# A helical minibinder on a pentapeptide repeat protein

The binder covers a patch of short strands and neighbouring loops on a putative pentapeptide repeat protein from Microcoleaceae. The strands carry mostly aliphatic and aromatic side chains, while the loops are rich in serine, asparagine and acidic residues. The binder, a 93-residue miniprotein, meets this surface with helices 1 and 4.

Target sequence: MNKKELLRLYAAGERIFARIKINDTALSGVDLSGINLSKAHLMAFNLSDANFSNANLSGARMLGTNLSGANLSGADLTDADCERSKTDNVILVATNLTGAKGFGSGIGAFICKTIEPGGEFVEGPDWIE

Starting binder sequence: SALKRIFDLLAKLFRDVDAGEPATSKKVVATLKALEKAIGDFEKTASGDFNDRIKAFRDQIKKVQGASGPELMVQVINLTVVAARISRKVRSQ

Predicted complex (target, then binder):
Amino acid sequence: MNKKELLRLYAAGERIFARIKINDTALSGVDLSGINLSKAHLMAFNLSDANFSNANLSGARMLGTNLSGANLSGADLTDADCERSKTDNVILVATNLTGAKGFGSGIGAFICKTIEPGGEFVEGPDWIE
Amino acid sequence: SALKRIFDLLAKLFRDVDAGEPATSKKVVATLKALEKAIGDFEKTASGDFNDRIKAFRDQIKKVQGASGPELMVQVINLTVVAARISRKVRSQ
Repeated sequence: MNKKELLRLYAAGERIFARIKINDTALSGVDLSGINLSKAHLMAFNLSDANFSNANLSGARMLGTNLSGANLSGADLTDADCERSKTDNVILVATNLTGAKGFGSGIGAFICKTIEPGGEFVEGPDWIE
Repeated sequence: SALKRIFDLLAKLFRDVDAGEPATSKKVVATLKALEKAIGDFEKTASGDFNDRIKAFRDQIKKVQGASGPELMVQVINLTVVAARISRKVRSQ
């Protein structure tokens, strides 16, 4: 599926895109709130500044993905592969990172009410300086 | 720095709203006024073009002021998102 088709279907109200492969990795700044991208193939994607609030990213393959400035509030990243991901300025409010591999809060991240990869709860709000 | 003050105020705003303060409470009104001052101070000292991001921040403050119930926290998170985009641009220069 290409980027234009994904965004068209999303604008038409479609939310279920589990296990998807997308031909274009450049998705900076897109609004995909509430999308189901569980187990999607997102390796080396540019998702900077994207809105993934309340998204299902569980089990997504996100190796080397740029999540800088992304809104992940309410998102499910359980068991996602985030090795080598960039997370500067990411927004983590009520985010579930349980089992996420390699996810770490970068400089400028905002974290509140979030479950970290090891299962520890961070009440926050904390701003990572 | 003006950005540090903005994020400190956003953390306070988040805590107060999470504790049940409505947008019309004295605490929230005072914090939003302080945020308007802080973004104005940032505007006076910023190097580079931040006009669209500053406008978005001010517009988002108005959305927080007009929000109630569950929508209020959504708008506070959106305000934090705009601030993060400002911070990211500052660091990229």

Every structure and outcome here is a prediction drawn from a modelled interface, not a measurement. Each trial mutates the template, meaning the best design so far, and is compared with it.

## The centre of helix 4 and the end of helix 1

Trial 1 makes p.Val81Met in helix 4, where the valine rests against target Asn71. The variant ranks lower and is set aside. Methionine keeps that contact and reaches target Ile91, while binder Phe14 and Thr80 gain contacts with target Pro125 and Ile91, respectively. These gains do not explain the result, though a long, flexible side chain may fit less well than a compact one.

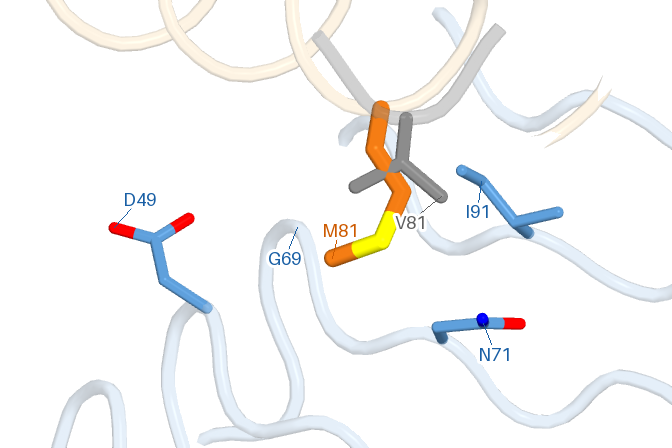
The p.Val81Met site, with the old side chain in gray, the new one in orange, and target Asp49, Gly69, Asn71 and Ile91 in blue. Here and below, any dashes link polar atoms that lie close in one sampled model; the text counts only contacts that most of the models share.

In trial 2, p.Asp18Tyr replaces a helix 1 aspartate that forms a salt bridge with target Lys113 but also lies near the like-charged Glu123. Predicted affinity decreases, so aspartate stays. The variant cannot be placed reliably on the target. Losing the salt bridge may cost more than relieving the repulsion gains.

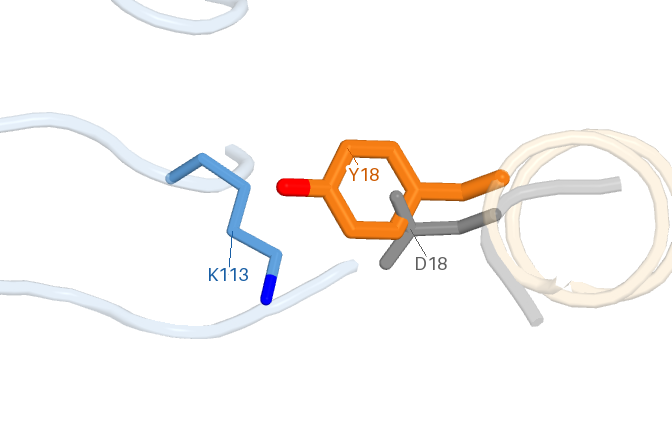
Mutation p.Asp18Tyr beside target Lys113.

Trial 3, p.Ile77Val, shortens a helix 4 side chain that lies against target Ser73 and Val93. The mutation is predicted to be tolerated, with no clear change, and is not adopted. Valine only grazes target Asn71, Ser73 and Ile91, but its similar nonpolar, β-branched shape may be enough.

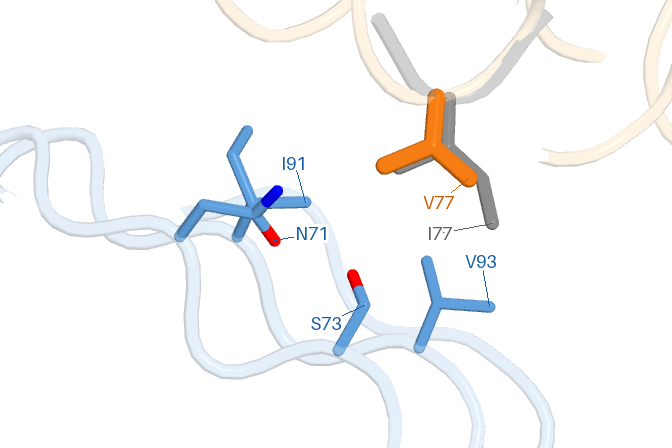
Mutation p.Ile77Val with target Asn71, Ser73, Ile91 and Val93.

Trial 4 exchanges the same isoleucine, on target Ser73 and Val93, for its isomer through p.Ile77Leu. This is predicted to weaken binding and is dropped. Leucine holds only the Val93 contact, and binder Lys4 leaves target Trp127. Since size is unchanged, the position of the branch probably matters.

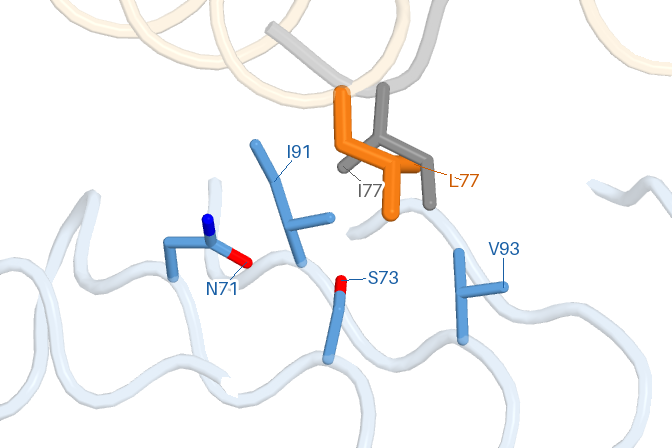
Mutation p.Ile77Leu with target Asn71, Ser73, Ile91 and Val93.

## The polar loops and the edge around target Trp127

Trial 5 introduces p.Arg88Lys in helix 4, where arginine pairs with target Asp49 and leans on Ser68 and Asn89. Predicted affinity increases, and this variant becomes the template. Lysine preserves the salt bridge, sits against Asp49 and Asn89, and donates a hydrogen bond to Ser68. Its small charged tip may fit among these loops better than arginine's broad guanidinium group.

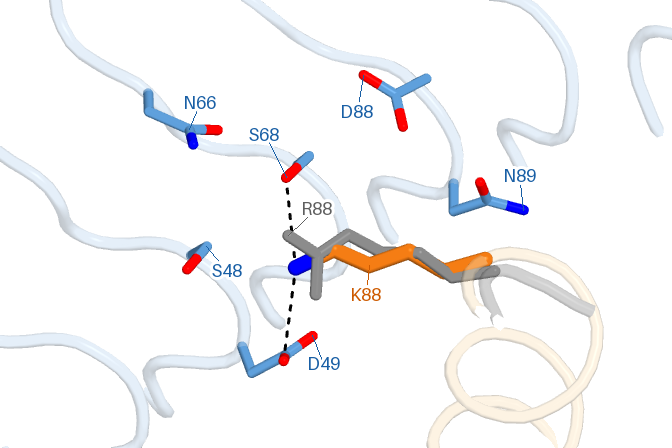
Mutation p.Arg88Lys among target loop residues including Asp49, Ser68 and Asn89.

Trial 6 combines p.Lys4Glu and p.Phe14Asn in helix 1. The lysine touches target Trp127 and forms a salt bridge with Glu129, while the phenylalanine covers target Val93, Cys112 and Pro125. The pair ranks far lower and is discarded. No dependable binding arrangement emerges. Charge repulsion and lost hydrophobic packing are both plausible causes, and the trial cannot separate them.

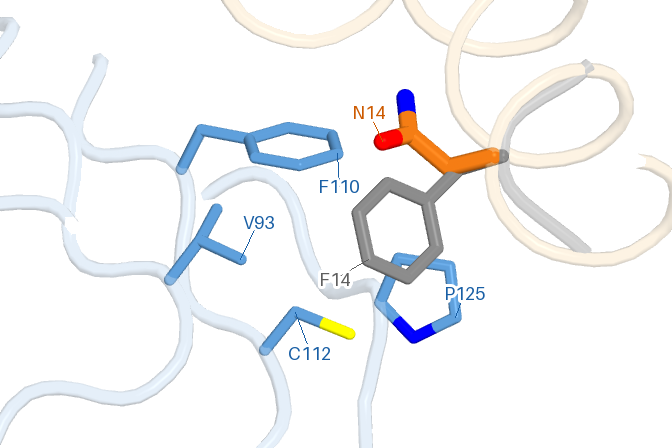
Mutation p.Phe14Asn, overlaid on the template's pose, with target Val93, Phe110, Cys112 and Pro125.

With p.Leu3Phe, trial 7 enlarges a helix 1 residue that only brushes target Trp127. The ranking is essentially unchanged, and leucine stays. The new ring is just as peripheral, which probably explains why it adds nothing. Binder Ser87 loses its hydrogen bond to target Asn89 without evident net cost.

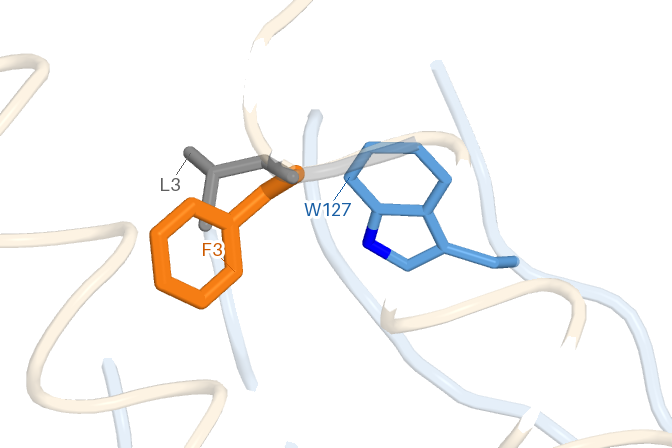
Mutation p.Leu3Phe near target Trp127.

Trial 8 pairs p.Lys4Glu with p.Arg85Gln. Binder Lys4 contacts target Trp127 and Glu129, and binder Arg85, in helix 4, hydrogen-bonds to the backbone of target Asp49. Together they are predicted to be severely damaging, and neither is kept. The modelled placement is too uncertain to read contacts from. The charge reversal shared with trial 6 is a suspect, but neither trial isolates it.

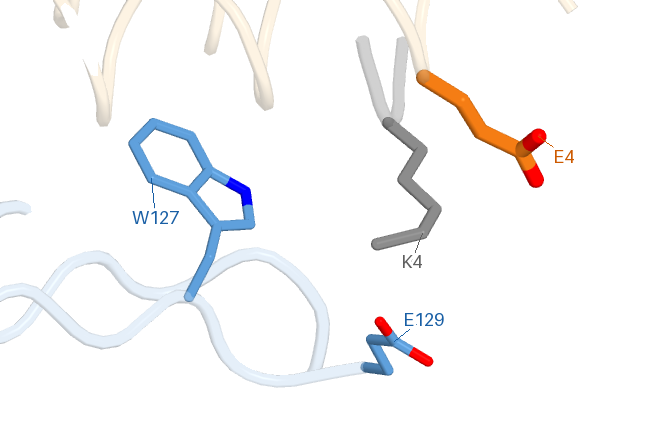
Mutation p.Lys4Glu with target Trp127 and Glu129.

## The strand surface and its borders

In trial 9, p.Ile77Arg puts a long, charged side chain where isoleucine meets target Ser73 and Val93. Predicted affinity decreases sharply, so the template stands. The variant has no well-defined position on the target, perhaps because this partly nonpolar spot accommodates neither the length nor the charge.

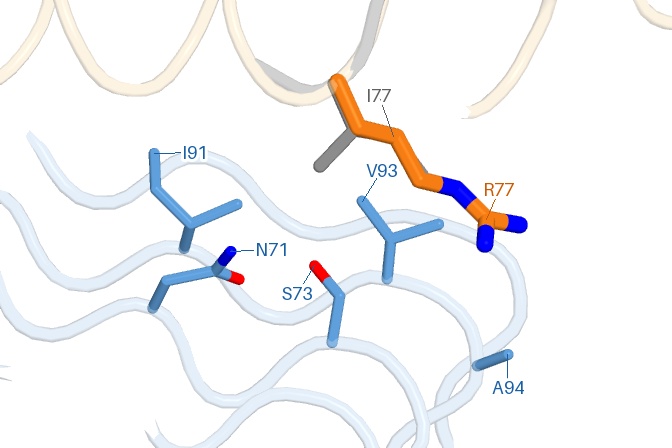
Mutation p.Ile77Arg, overlaid on the template's pose, with target Asn71, Ser73, Ile91, Val93 and Ala94.

Trial 10 applies p.Leu3Arg to the leucine that skims target Trp127. It ranks much lower and is not retained. Arginine makes only glancing contact with target Asn89 and Gly108. Binder Leu10 and Thr80 now touch Trp127 while Lys4 leaves it, binder Ile77 loses target Val93, and binder Lys88 loses its hydrogen bond to target Ser68. Such scattered changes suggest that the whole binder settles differently.

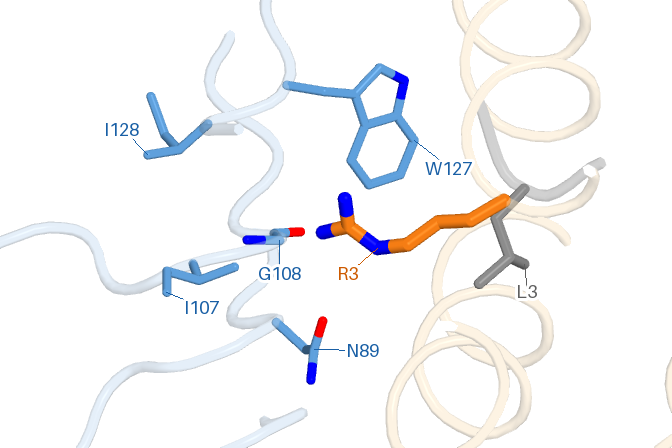
Mutation p.Leu3Arg with target Asn89, Ile107, Gly108, Trp127 and Ile128.

Trial 11 makes p.Thr80Ile, at a helix 4 threonine resting on target Phe110. The mutation is predicted to strengthen binding greatly and joins Lys88 in the template. Isoleucine contacts both Ile91 and Phe110 of the target, and binder Phe7 now reaches Phe110 too. Exchanging a hydroxyl for more hydrocarbon likely suits this hydrophobic surface, while preserving the β-branched shape.

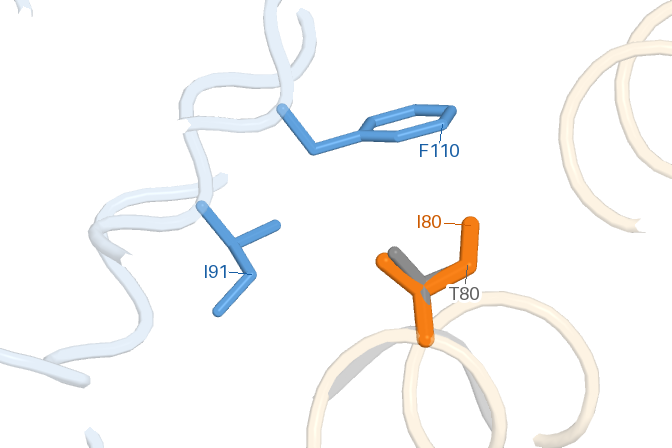
Mutation p.Thr80Ile with target Ile91 and Phe110.

## Helix 4 between strands and loops

Trial 12 combines p.Val81Asp and p.Lys88Arg. The valine now lies on target Asn71 and Ile91, and the lysine engages target Asp49, Ser68 and Asn89. This variant ranks far below the template and is dropped. Aspartate touches only Ile91, and arginine keeps the salt bridge and the Asn89 contact but lacks the Ser68 hydrogen bond. Trial 5 suggests that restoring arginine carries a cost, and a carboxylate beside nonpolar Ile91 may add to it.

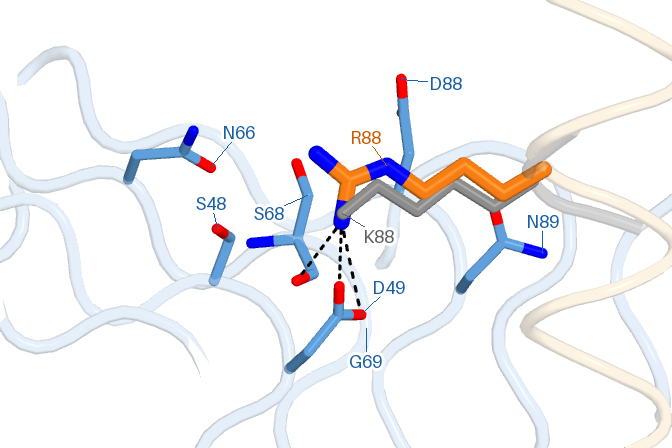
Mutation p.Lys88Arg among target loop residues including Asp49, Ser68 and Asn89.

In trial 13, p.Ile77His replaces an isoleucine whose partner in this template is target Ser73. The change is predicted to be highly damaging, and isoleucine stays. Histidine touches target Val93 instead, and binder Phe7 loses target Phe110. A flat, polar ring seems a poor substitute for a β-branched aliphatic side chain.

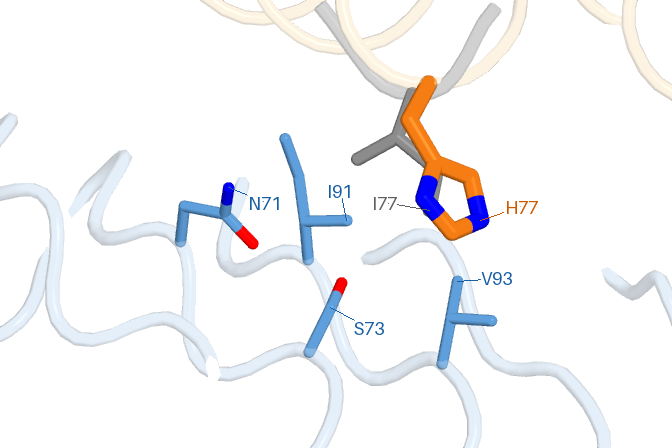
Mutation p.Ile77His with target Asn71, Ser73, Ile91 and Val93.

Trial 14, p.Arg85Pro, changes the arginine that hydrogen-bonds to the backbone of target Asp49. Predicted affinity decreases steeply, leaving the template as it is. Proline makes no lasting target contact. Binder Phe14 gains target Phe110 and Pro125, but binder Phe7, Ala11 and Ile77 lose target Phe110, Pro125 and Ser73, respectively. Besides removing the hydrogen bond, proline probably distorts helix 4, since it lacks a backbone amide hydrogen.

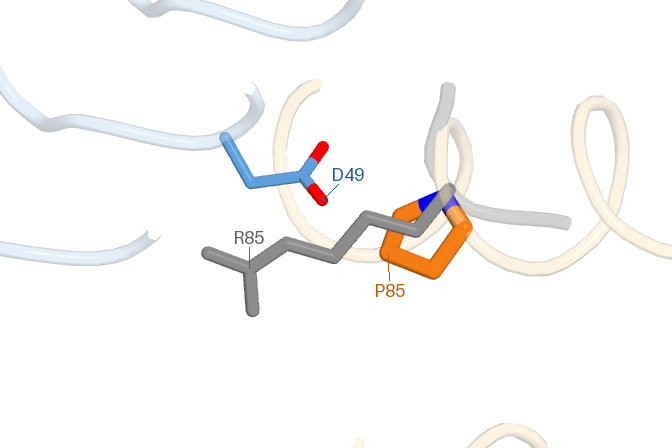
Mutation p.Arg85Pro beside target Asp49.

Trial 15 swaps a methyl group for a hydroxyl through p.Val81Thr, at the valine lying on target Asn71 and Ile91. It is predicted to weaken binding and is not kept. Threonine sits only loosely near target Gly69, Asn71 and Ile91, although binder Ala84 gains contact with target Asn89. With shape nearly conserved, added polarity is the likely cause.

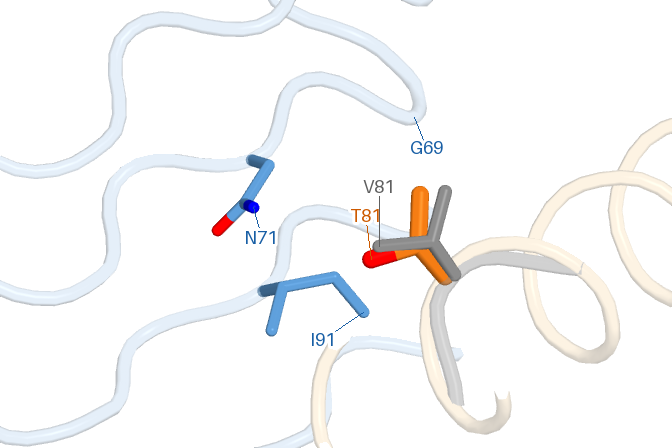
Mutation p.Val81Thr with target Gly69, Asn71 and Ile91.

## Helix 1 and the target's aromatic residues

Trial 16 brings together p.Phe7Lys and p.Asp59Lys. The helix 1 phenylalanine lies against target Phe110 and Trp127, whereas the helix 3 aspartate has no persistent target contact. The pair is predicted to be highly advantageous, and both enter the template. Binder Lys7 rests on Trp127 and forms a backbone hydrogen bond with it, while Lys59 remains off the interface. Binder Leu10 gains Trp127, and Phe14 gains target Phe110 and Pro125. Binder Lys4 loses its salt bridge to target Glu129, and Ala11 leaves Pro125. Helix 1 may be seated better, or added positive charge may complement the target's acidic residues, so neither mutation can take the credit alone.

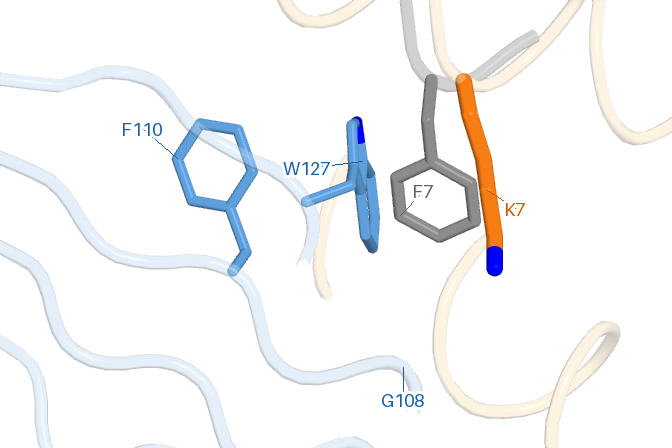
Mutation p.Phe7Lys with target Gly108, Phe110 and Trp127.

## The interface as a whole

The best design carries p.Phe7Lys, p.Asp59Lys, p.Thr80Ile and p.Arg88Lys. It ranks far higher than the starting binder, and its interface is modelled with confidence.

Final binder sequence: SALKRIKDLLAKLFRDVDAGEPATSKKVVATLKALEKAIGDFEKTASGDFNDRIKAFRKQIKKVQGASGPELMVQVINLIVVAARISKKVRSQ

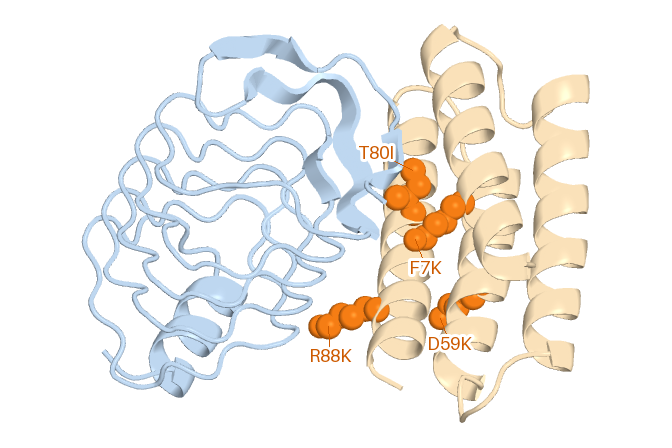
The final complex, with the target in pale blue, the binder in pale orange, and side chains that differ from the start as orange spheres.

The predictions favor a nonpolar centre over the target's strands. Binder position 80 does much better with isoleucine than threonine, and in the final model it lies on target Phe110 and Trp127. Position 81 favors valine against target Asn71 and Ile91, and position 77 favors isoleucine or valine near target Ser73 and Val93. Binder Phe14 covers target Val93, Phe110, Cys112 and Pro125, though it is never mutated alone.

Around this centre, the predictions favor matched polar partners: binder Lys88 with target Asp49 and Ser68, binder Arg85 with the Asp49 backbone, and binder Asp18 with target Lys113. Binder Arg91, which no trial varies, pairs with target Asp88. Lysines at binder positions 7 and 59 are favored as a pair, with Lys7 and Leu10 meeting target Trp127.

The predictions disfavor leucine, histidine or arginine at binder position 77, longer or more polar side chains at 81, tyrosine at 18, arginine at 3 and proline at 85. Glutamate at position 4 also calls for caution, as both variants that carry it rank far lower.